**Researcher:** The target is an alphaproteobacterial protein of the polyketide cyclase / dehydrase and lipid transport family, or possibly one domain of it.

Its sequence is: MAKTIMVEATYPRDADTVFRSALDLSEMKKAMAQIARYDGLPDQRVAEGDRYVVDVTFFGLMKVRGHVMEVVRLDPAKRLLQSREHSPSVSRWDLRLTVEENGEGALWRDWIEVEAGWKTPLVARFCSYVYSHRHKARRAQSVTAAITDS

The starting design, an 83-residue minibinder, is: EPISFAQFLSFYELVLLFGEGAPVEINFNGVILIISVIEEDGRISFRVIVIDGDDVEVLYLDNLDEFFDFFLEEYRAYRRRRQ

Modelled complex:
Amino acid sequence: MAKTIMVEATYPRDADTVFRSALDLSEMKKAMAQIARYDGLPDQRVAEGDRYVVDVTFFGLMKVRGHVMEVVRLDPAKRLLQSREHSPSVSRWDLRLTVEENGEGALWRDWIEVEAGWKTPLVARFCSYVYSHRHKARRAQSVTAAITDS
Amino acid sequence: EPISFAQFLSFYELVLLFGEGAPVEINFNGVILIISVIEEDGRISFRVIVIDGDDVEVLYLDNLDEFFDFFLEEYRAYRRRRQ
């Protein structure tokens, strides 16, 4: 049975700026830097139809090979991105993210559906950790950038 | 910096998460562990290939407790090598 997780965070930048950052693989890698290094993932903005096969090294020591990432839908007008990920161990890891106006800032929501058989509860817990960590890292960078811009 | 015990526990969980279907690879400062998680009828077992230079050893571990004990000893050896 699949499990759905939602993770959200607010940002002190307008929704279009935040959404553009969400599409930037270099920004994602920066947000993940304390957890993972990606081999085979270029520094670019994603486009609909993109497909990446990457190796991921966790905490500098543990390599997982053959992780596939696909961009299945990108709708800038709705500030919506949908991607699909899988590996030999996790058959389904689907993301739907949106960025909405929130007063003078933005609200970023990630909806993740995970299906990994007996491991689904464990994968869901790790997924929640990863996406929450990404927001914590990005929020720290956004606050620093806002301070220096003033 | 050597990994902490808390990070070691995270690696233990990550092996369980990602080691089924295809092996995961862990490099403990030149000693490479290639770990496969095997699930059959609700039973979890492990195939581990240990590579230390030219030395290659294949181990089969029958359950989670055996794997944890093995993995902890490899972590302790890694920590000793870093000192």

Where does the binder sit?

**Modeller:** On a largely hydrophobic site. Its first helix lies against the target's Phe58, Phe59 and Met62 and a target helix bearing Leu122, Val123 and Phe126. Its first strand forms backbone hydrogen bonds with target Leu61 and Lys63. All structures and effects on binding here are computed predictions, not measurements.

**Researcher:** What does F18S do in the binder's first helix?

**Modeller:** Predicted affinity is much lower than for the start. Binder Phe18 rests against target Phe58, Val64 and Phe126, whereas the serine variant has no reliable docked position. A small polar side chain probably cannot fill that hydrophobic space.

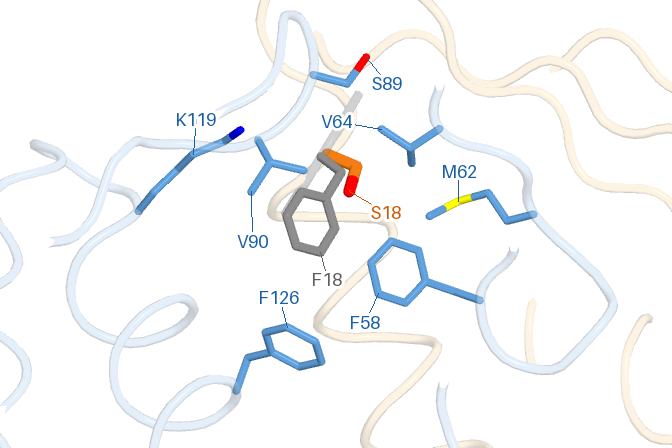
F18S near target Phe58, Val64 and Phe126, with the old side chain gray, the new one orange and target residues blue. The close-ups each come from a single predicted structure, whose polar contacts are dashed; the text goes by what most predictions agree on, which may be fewer bonds.

**Researcher:** And F18P at the same position?

**Modeller:** It also gives much lower predicted affinity, with no dependable placement. Proline removes the aromatic ring and may distort the helix too. The start remains the running best.

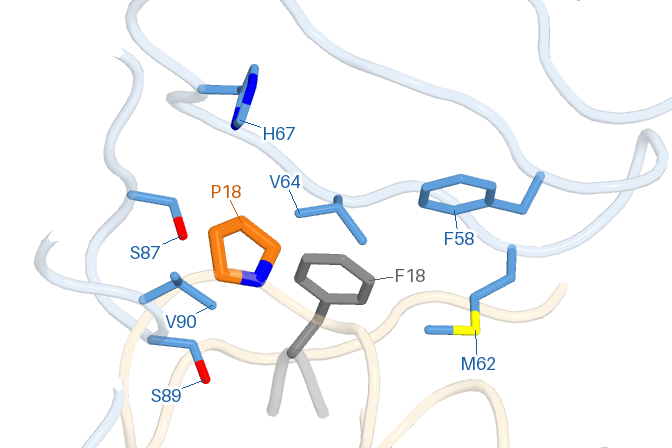
F18P laid onto the earlier design's pose, near target Phe58, Met62 and Val64.

**Researcher:** What about S10M, earlier in that helix?

**Modeller:** Predicted affinity is higher, so S10M joins the running best. Serine has no consistent partner, while methionine reaches target Phe59, plausibly extending the hydrophobic interface. Binder Leu16 also gains contact with target Trp118.

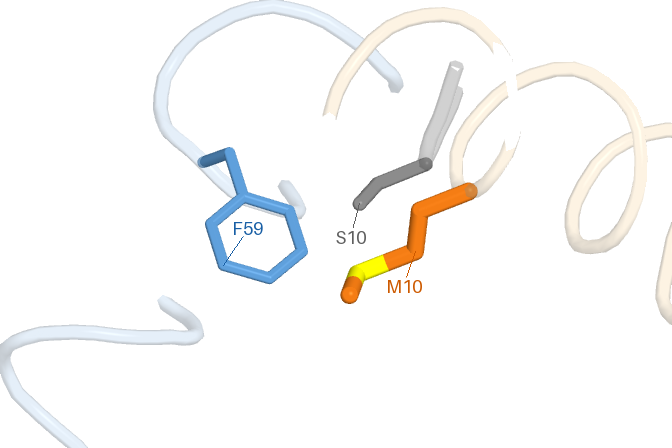
S10M beside target Phe59.

**Researcher:** How does L16W, also in the first helix, fare?

**Modeller:** This variant has far lower predicted affinity and is dropped. Binder Leu16 lies against target Trp118 and Leu122, but with tryptophan the complex cannot be modelled with confidence. The double ring may be too bulky there.

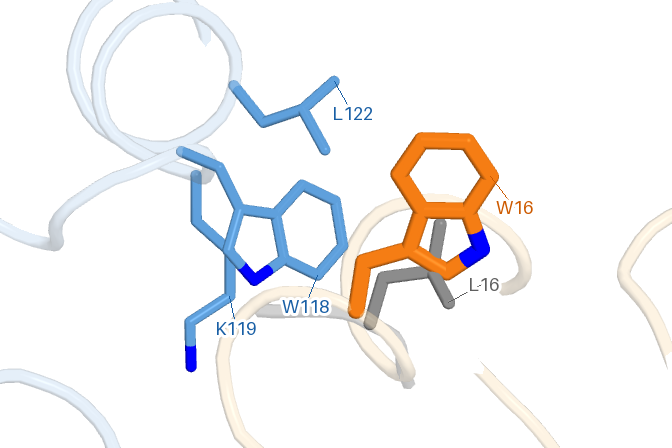
L16W with target Trp118, Lys119 and Leu122.

**Researcher:** And N27Y, in the first strand?

**Modeller:** Predicted affinity is about the same, so asparagine stays. Both residues make the same backbone hydrogen bond with target Leu61, which probably explains why the side chain matters little.

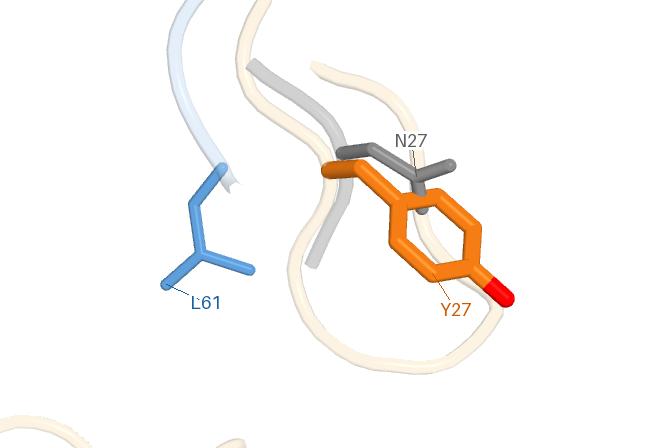
N27Y beside target Leu61.

**Researcher:** Back in the first helix, what comes of L17I?

**Modeller:** Higher predicted affinity, and the replacement is carried forward. Isoleucine keeps the backbone hydrogen bond to target Lys119 and the contact with Val123, while trading target Phe126 for Leu122. Binder Glu20 also gains a hydrogen bond to target Trp118. Branching closer to the backbone may fit the target helix better.

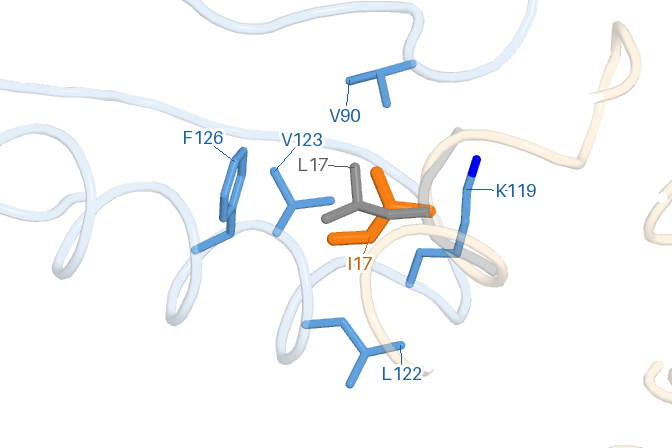
L17I among target Lys119, Leu122, Val123 and Phe126.

**Researcher:** What happens with M10P?

**Modeller:** Predicted affinity is lower, so methionine stays. In the running best it touches target Phe59 and Tyr129, and proline holds neither. Binder Ile3 and Gln7 pick up target Phe59, but binder Phe18 trades target Phe126 for Met62, and binder Glu25 loses its salt bridge to target Arg65. Lost packing and helix strain could both contribute.

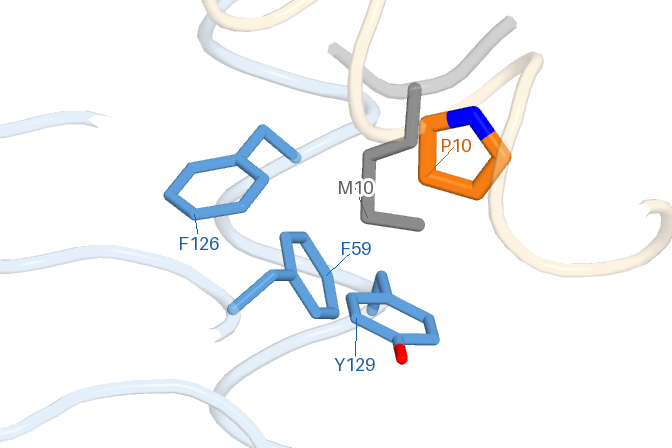
M10P with target Phe59, Phe126 and Tyr129.

**Researcher:** How about V24L, in the first strand?

**Modeller:** It leaves predicted affinity essentially unchanged, and valine is retained. Either side chain leans on target Met62, so the extra carbon seems to add little.

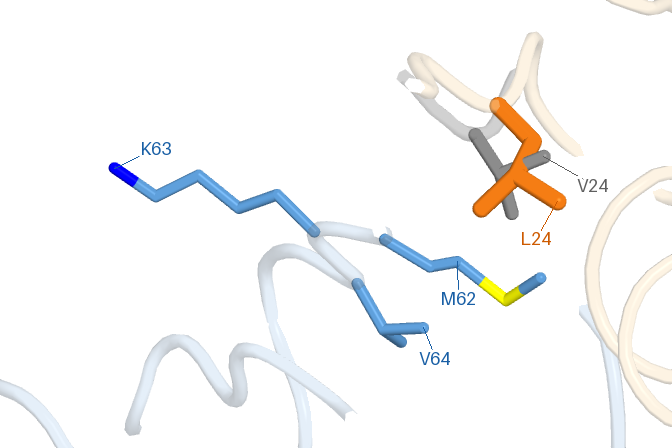
V24L alongside target Met62, Lys63 and Val64.

**Researcher:** What does I17F do?

**Modeller:** The variant is lower in predicted affinity, and isoleucine stays. Phenylalanine gives up target Leu122, reaches Val90, Trp93 and Phe126, and adds a backbone hydrogen bond to target Ser89. However, binder Phe18 loses target Phe126, and binder Glu39 loses target Trp118. The ring may win its contacts at the expense of packing elsewhere.

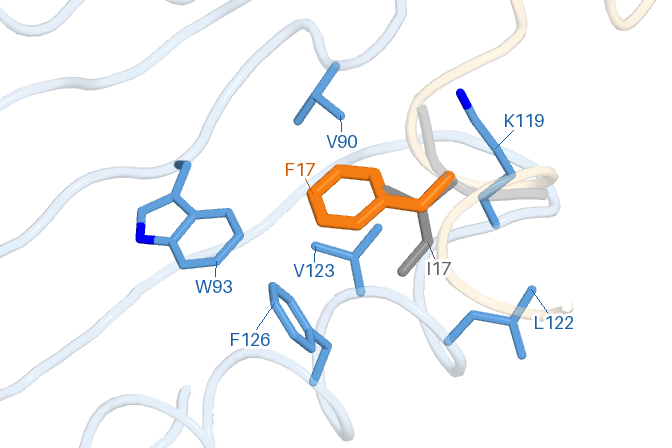
I17F among target Val90, Trp93, Leu122, Val123 and Phe126.

**Researcher:** And L14P, within the first helix?

**Modeller:** Lower predicted affinity, so it is set aside. Binder Leu14 touches target Phe58, Phe59, Met62 and Phe126, while proline keeps only Met62 and Phe126. Its shorter reach is a likely cause, and it also lacks the backbone NH that helps hold a helix together.

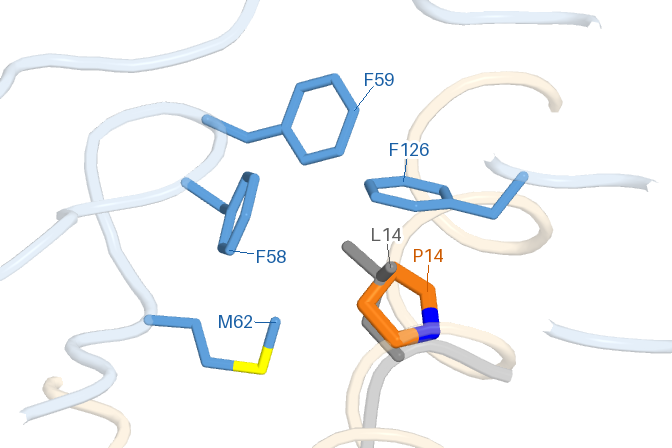
L14P with target Phe58, Phe59, Met62 and Phe126.

**Researcher:** What is the result for L16D?

**Modeller:** Predicted affinity is much lower, and no trustworthy bound arrangement emerges. Aspartate would put a negative charge where leucine meets target Trp118 and Leu122, and burying it is probably costly.

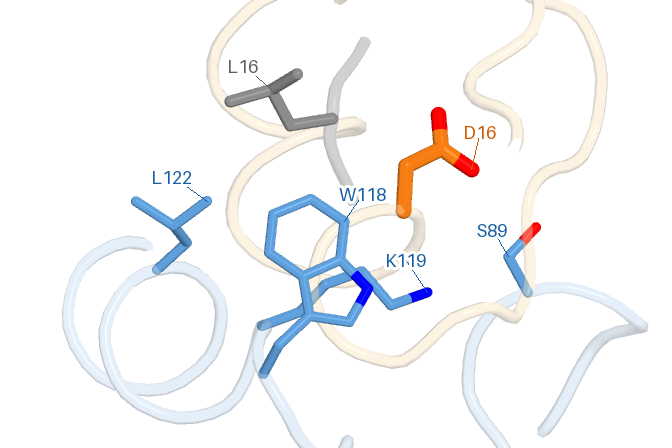
L16D laid onto the earlier design's pose, near target Trp118, Lys119 and Leu122.

**Researcher:** And for L16N?

**Modeller:** Predicted affinity is lower than for the running best, though the drop is smaller than with aspartate. Asparagine still touches target Trp118 but loses Leu122. A neutral amide seems easier to accommodate than a charge, yet a poor substitute for leucine, which stays.

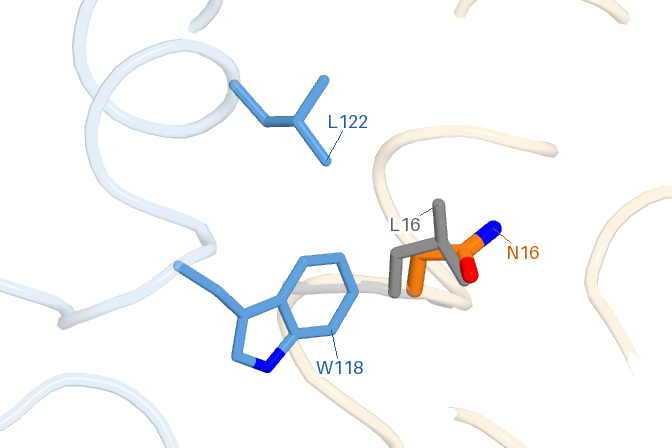
N-for-L replacement L16N beside target Trp118 and Leu122.

**Researcher:** What about F71L, in the binder's second helix?

**Modeller:** This gives higher predicted affinity and becomes part of the running best. Neither residue touches the target consistently, and the only contact change is that binder Val24 loses target Met62. The contacts do not explain the gain.

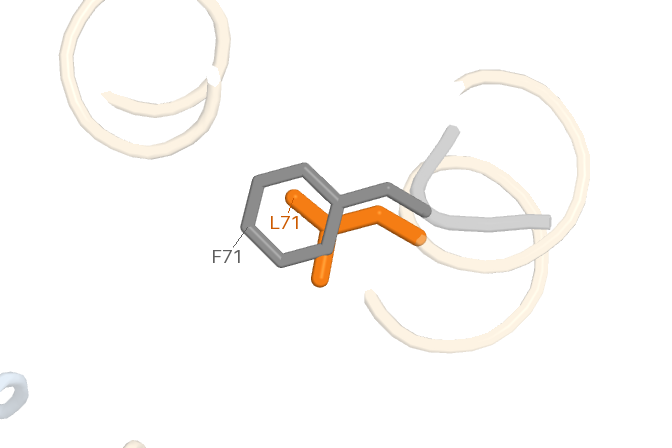
F71L, with no target residue close enough to be drawn.

**Researcher:** How does I3M, in the binder's opening loop, compare?

**Modeller:** Predicted affinity holds about level, so isoleucine remains. Methionine keeps target Leu61 and adds Phe59. Contacts along the binder's first helix shift both ways: Met10 gains target Phe126, for example, while Ile17 loses it. The gains and losses may cancel.

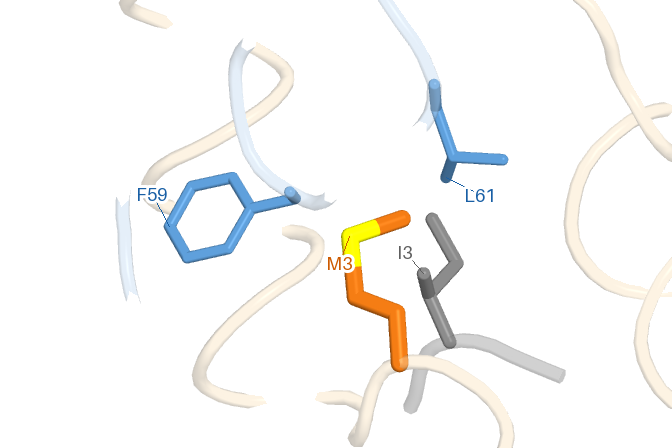
I3M with target Phe59 and Leu61.

**Researcher:** And V15F, in the first helix?

**Modeller:** Far lower predicted affinity, so valine is kept. Binder Val15 only grazes target Met62, yet with phenylalanine the binder's placement becomes uncertain. There may be no room for a ring, even though the original contact is light.

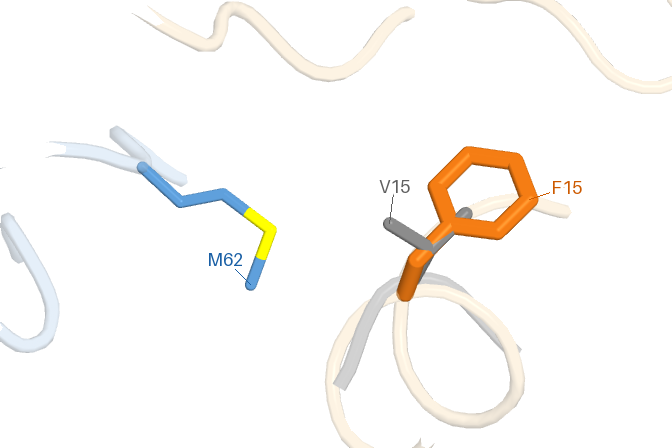
V15F beside target Met62.

**Researcher:** What does G21F do in the loop after that helix?

**Modeller:** Predicted affinity comes out lower, and glycine stays. Glycine just brushes target Pro88 and Ser89, whereas phenylalanine settles against Pro88. Other contacts form with target Phe59 and Met62, but binder Phe11, Leu16 and Ile17 lose target Phe59, Trp118 and Phe126, respectively. The loop may need glycine's flexibility to seat the helix.

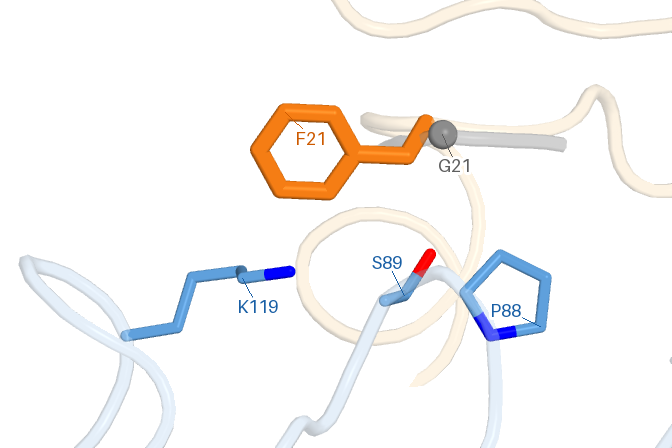
G21F near target Pro88, Ser89 and Lys119.

**Researcher:** What about F11I, in the first helix?

**Modeller:** Predicted affinity is much higher, making this variant the running best. Isoleucine keeps target Phe59 and Met62 and lets go of Leu61. Binder Val15, Ile17 and Phe18 gain target Met62, Trp93 and His67, respectively, although some hydrogen bonds to target Ser89 and Trp118 disappear. The smaller side chain may let the helix settle more snugly into the hydrophobic site.

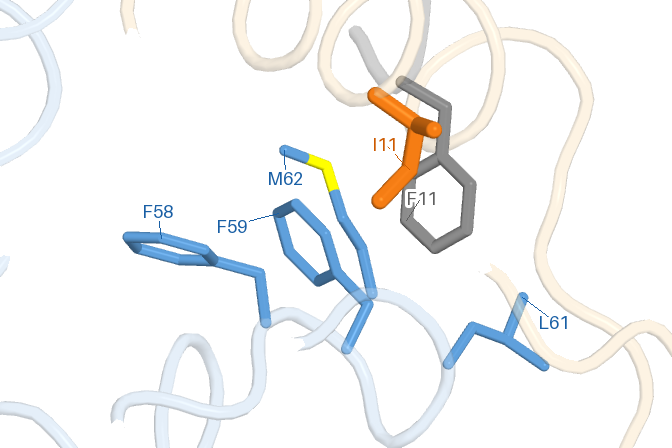
F11I among target Phe58, Phe59, Leu61 and Met62.

**Researcher:** And L16F?

**Modeller:** It has lower predicted affinity and is not kept. Phenylalanine touches target Trp118 and Leu122, as leucine does. The hydrogen bonds to target Ser89 and Trp118 return, but binder Ile17 and Phe18 lose target Trp93, and Phe18 also loses target His67. This partly reverses the shift seen with F11I, suggesting that the packing is worth more than those bonds.

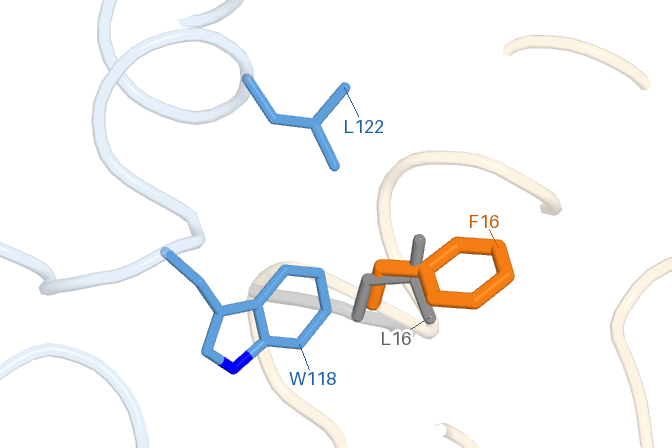
L16F beside target Trp118 and Leu122.

**Researcher:** Which design is best overall?

**Modeller:** The one carrying S10M+F11I+L17I+F71L. Its predicted affinity is much higher than the start's, and its interface is modelled with confidence.

Its sequence is: EPISFAQFLMIYELVLIFGEGAPVEINFNGVILIISVIEEDGRISFRVIVIDGDDVEVLYLDNLDEFFDFLLEEYRAYRRRRQ

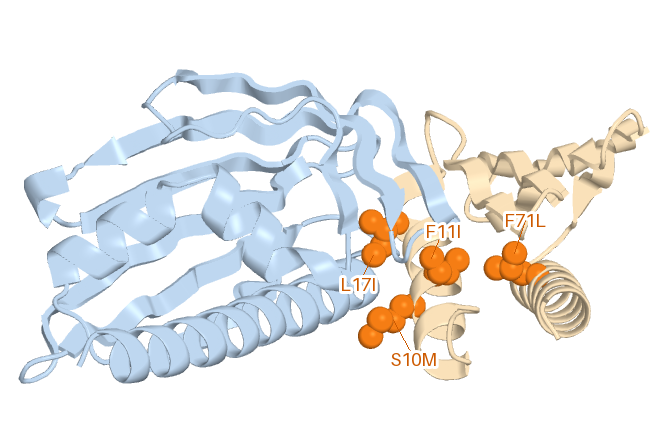
The whole final complex, with the target pale blue, the binder pale orange and the side chains that differ from the start as orange spheres.

**Researcher:** What does this target want from a binder?

**Modeller:** The predictions favor a helix with closely fitted hydrophobic side chains. Binder Phe18 supplies an aromatic ring against target Phe58, Val64, His67, Trp93 and Phe126, with binder Leu14 covering target Phe58, Met62 and Phe126. Methionine at binder position 10 reaches target Phe59 and Tyr129. Isoleucine is preferred at 11, against target Phe59 and Met62, and at 17, against the target helix. At 16, facing target Trp118 and Leu122, leucine outranks the aromatic, polar and charged alternatives tried.

Beside the helix, the favored design pairs the backbone of binder residues 25 and 27 with target Lys63 and Leu61. Binder Glu13, Glu20 and Glu25 form salt bridges with target Arg125, Lys119 and Arg65, though no variant tests them directly. Binder positions 3, 24 and 27 tolerate the replacements tried, and leucine is favored at 71 without a steady target contact.

The predictions argue against proline at binder positions 10, 14 and 18, serine at 18, and aspartate or asparagine at 16. They also disfavor aromatic rings at 11, 15, 16, 17 and 21: even on this hydrophobic site, they prefer aliphatic side chains at those helix positions and glycine in the loop.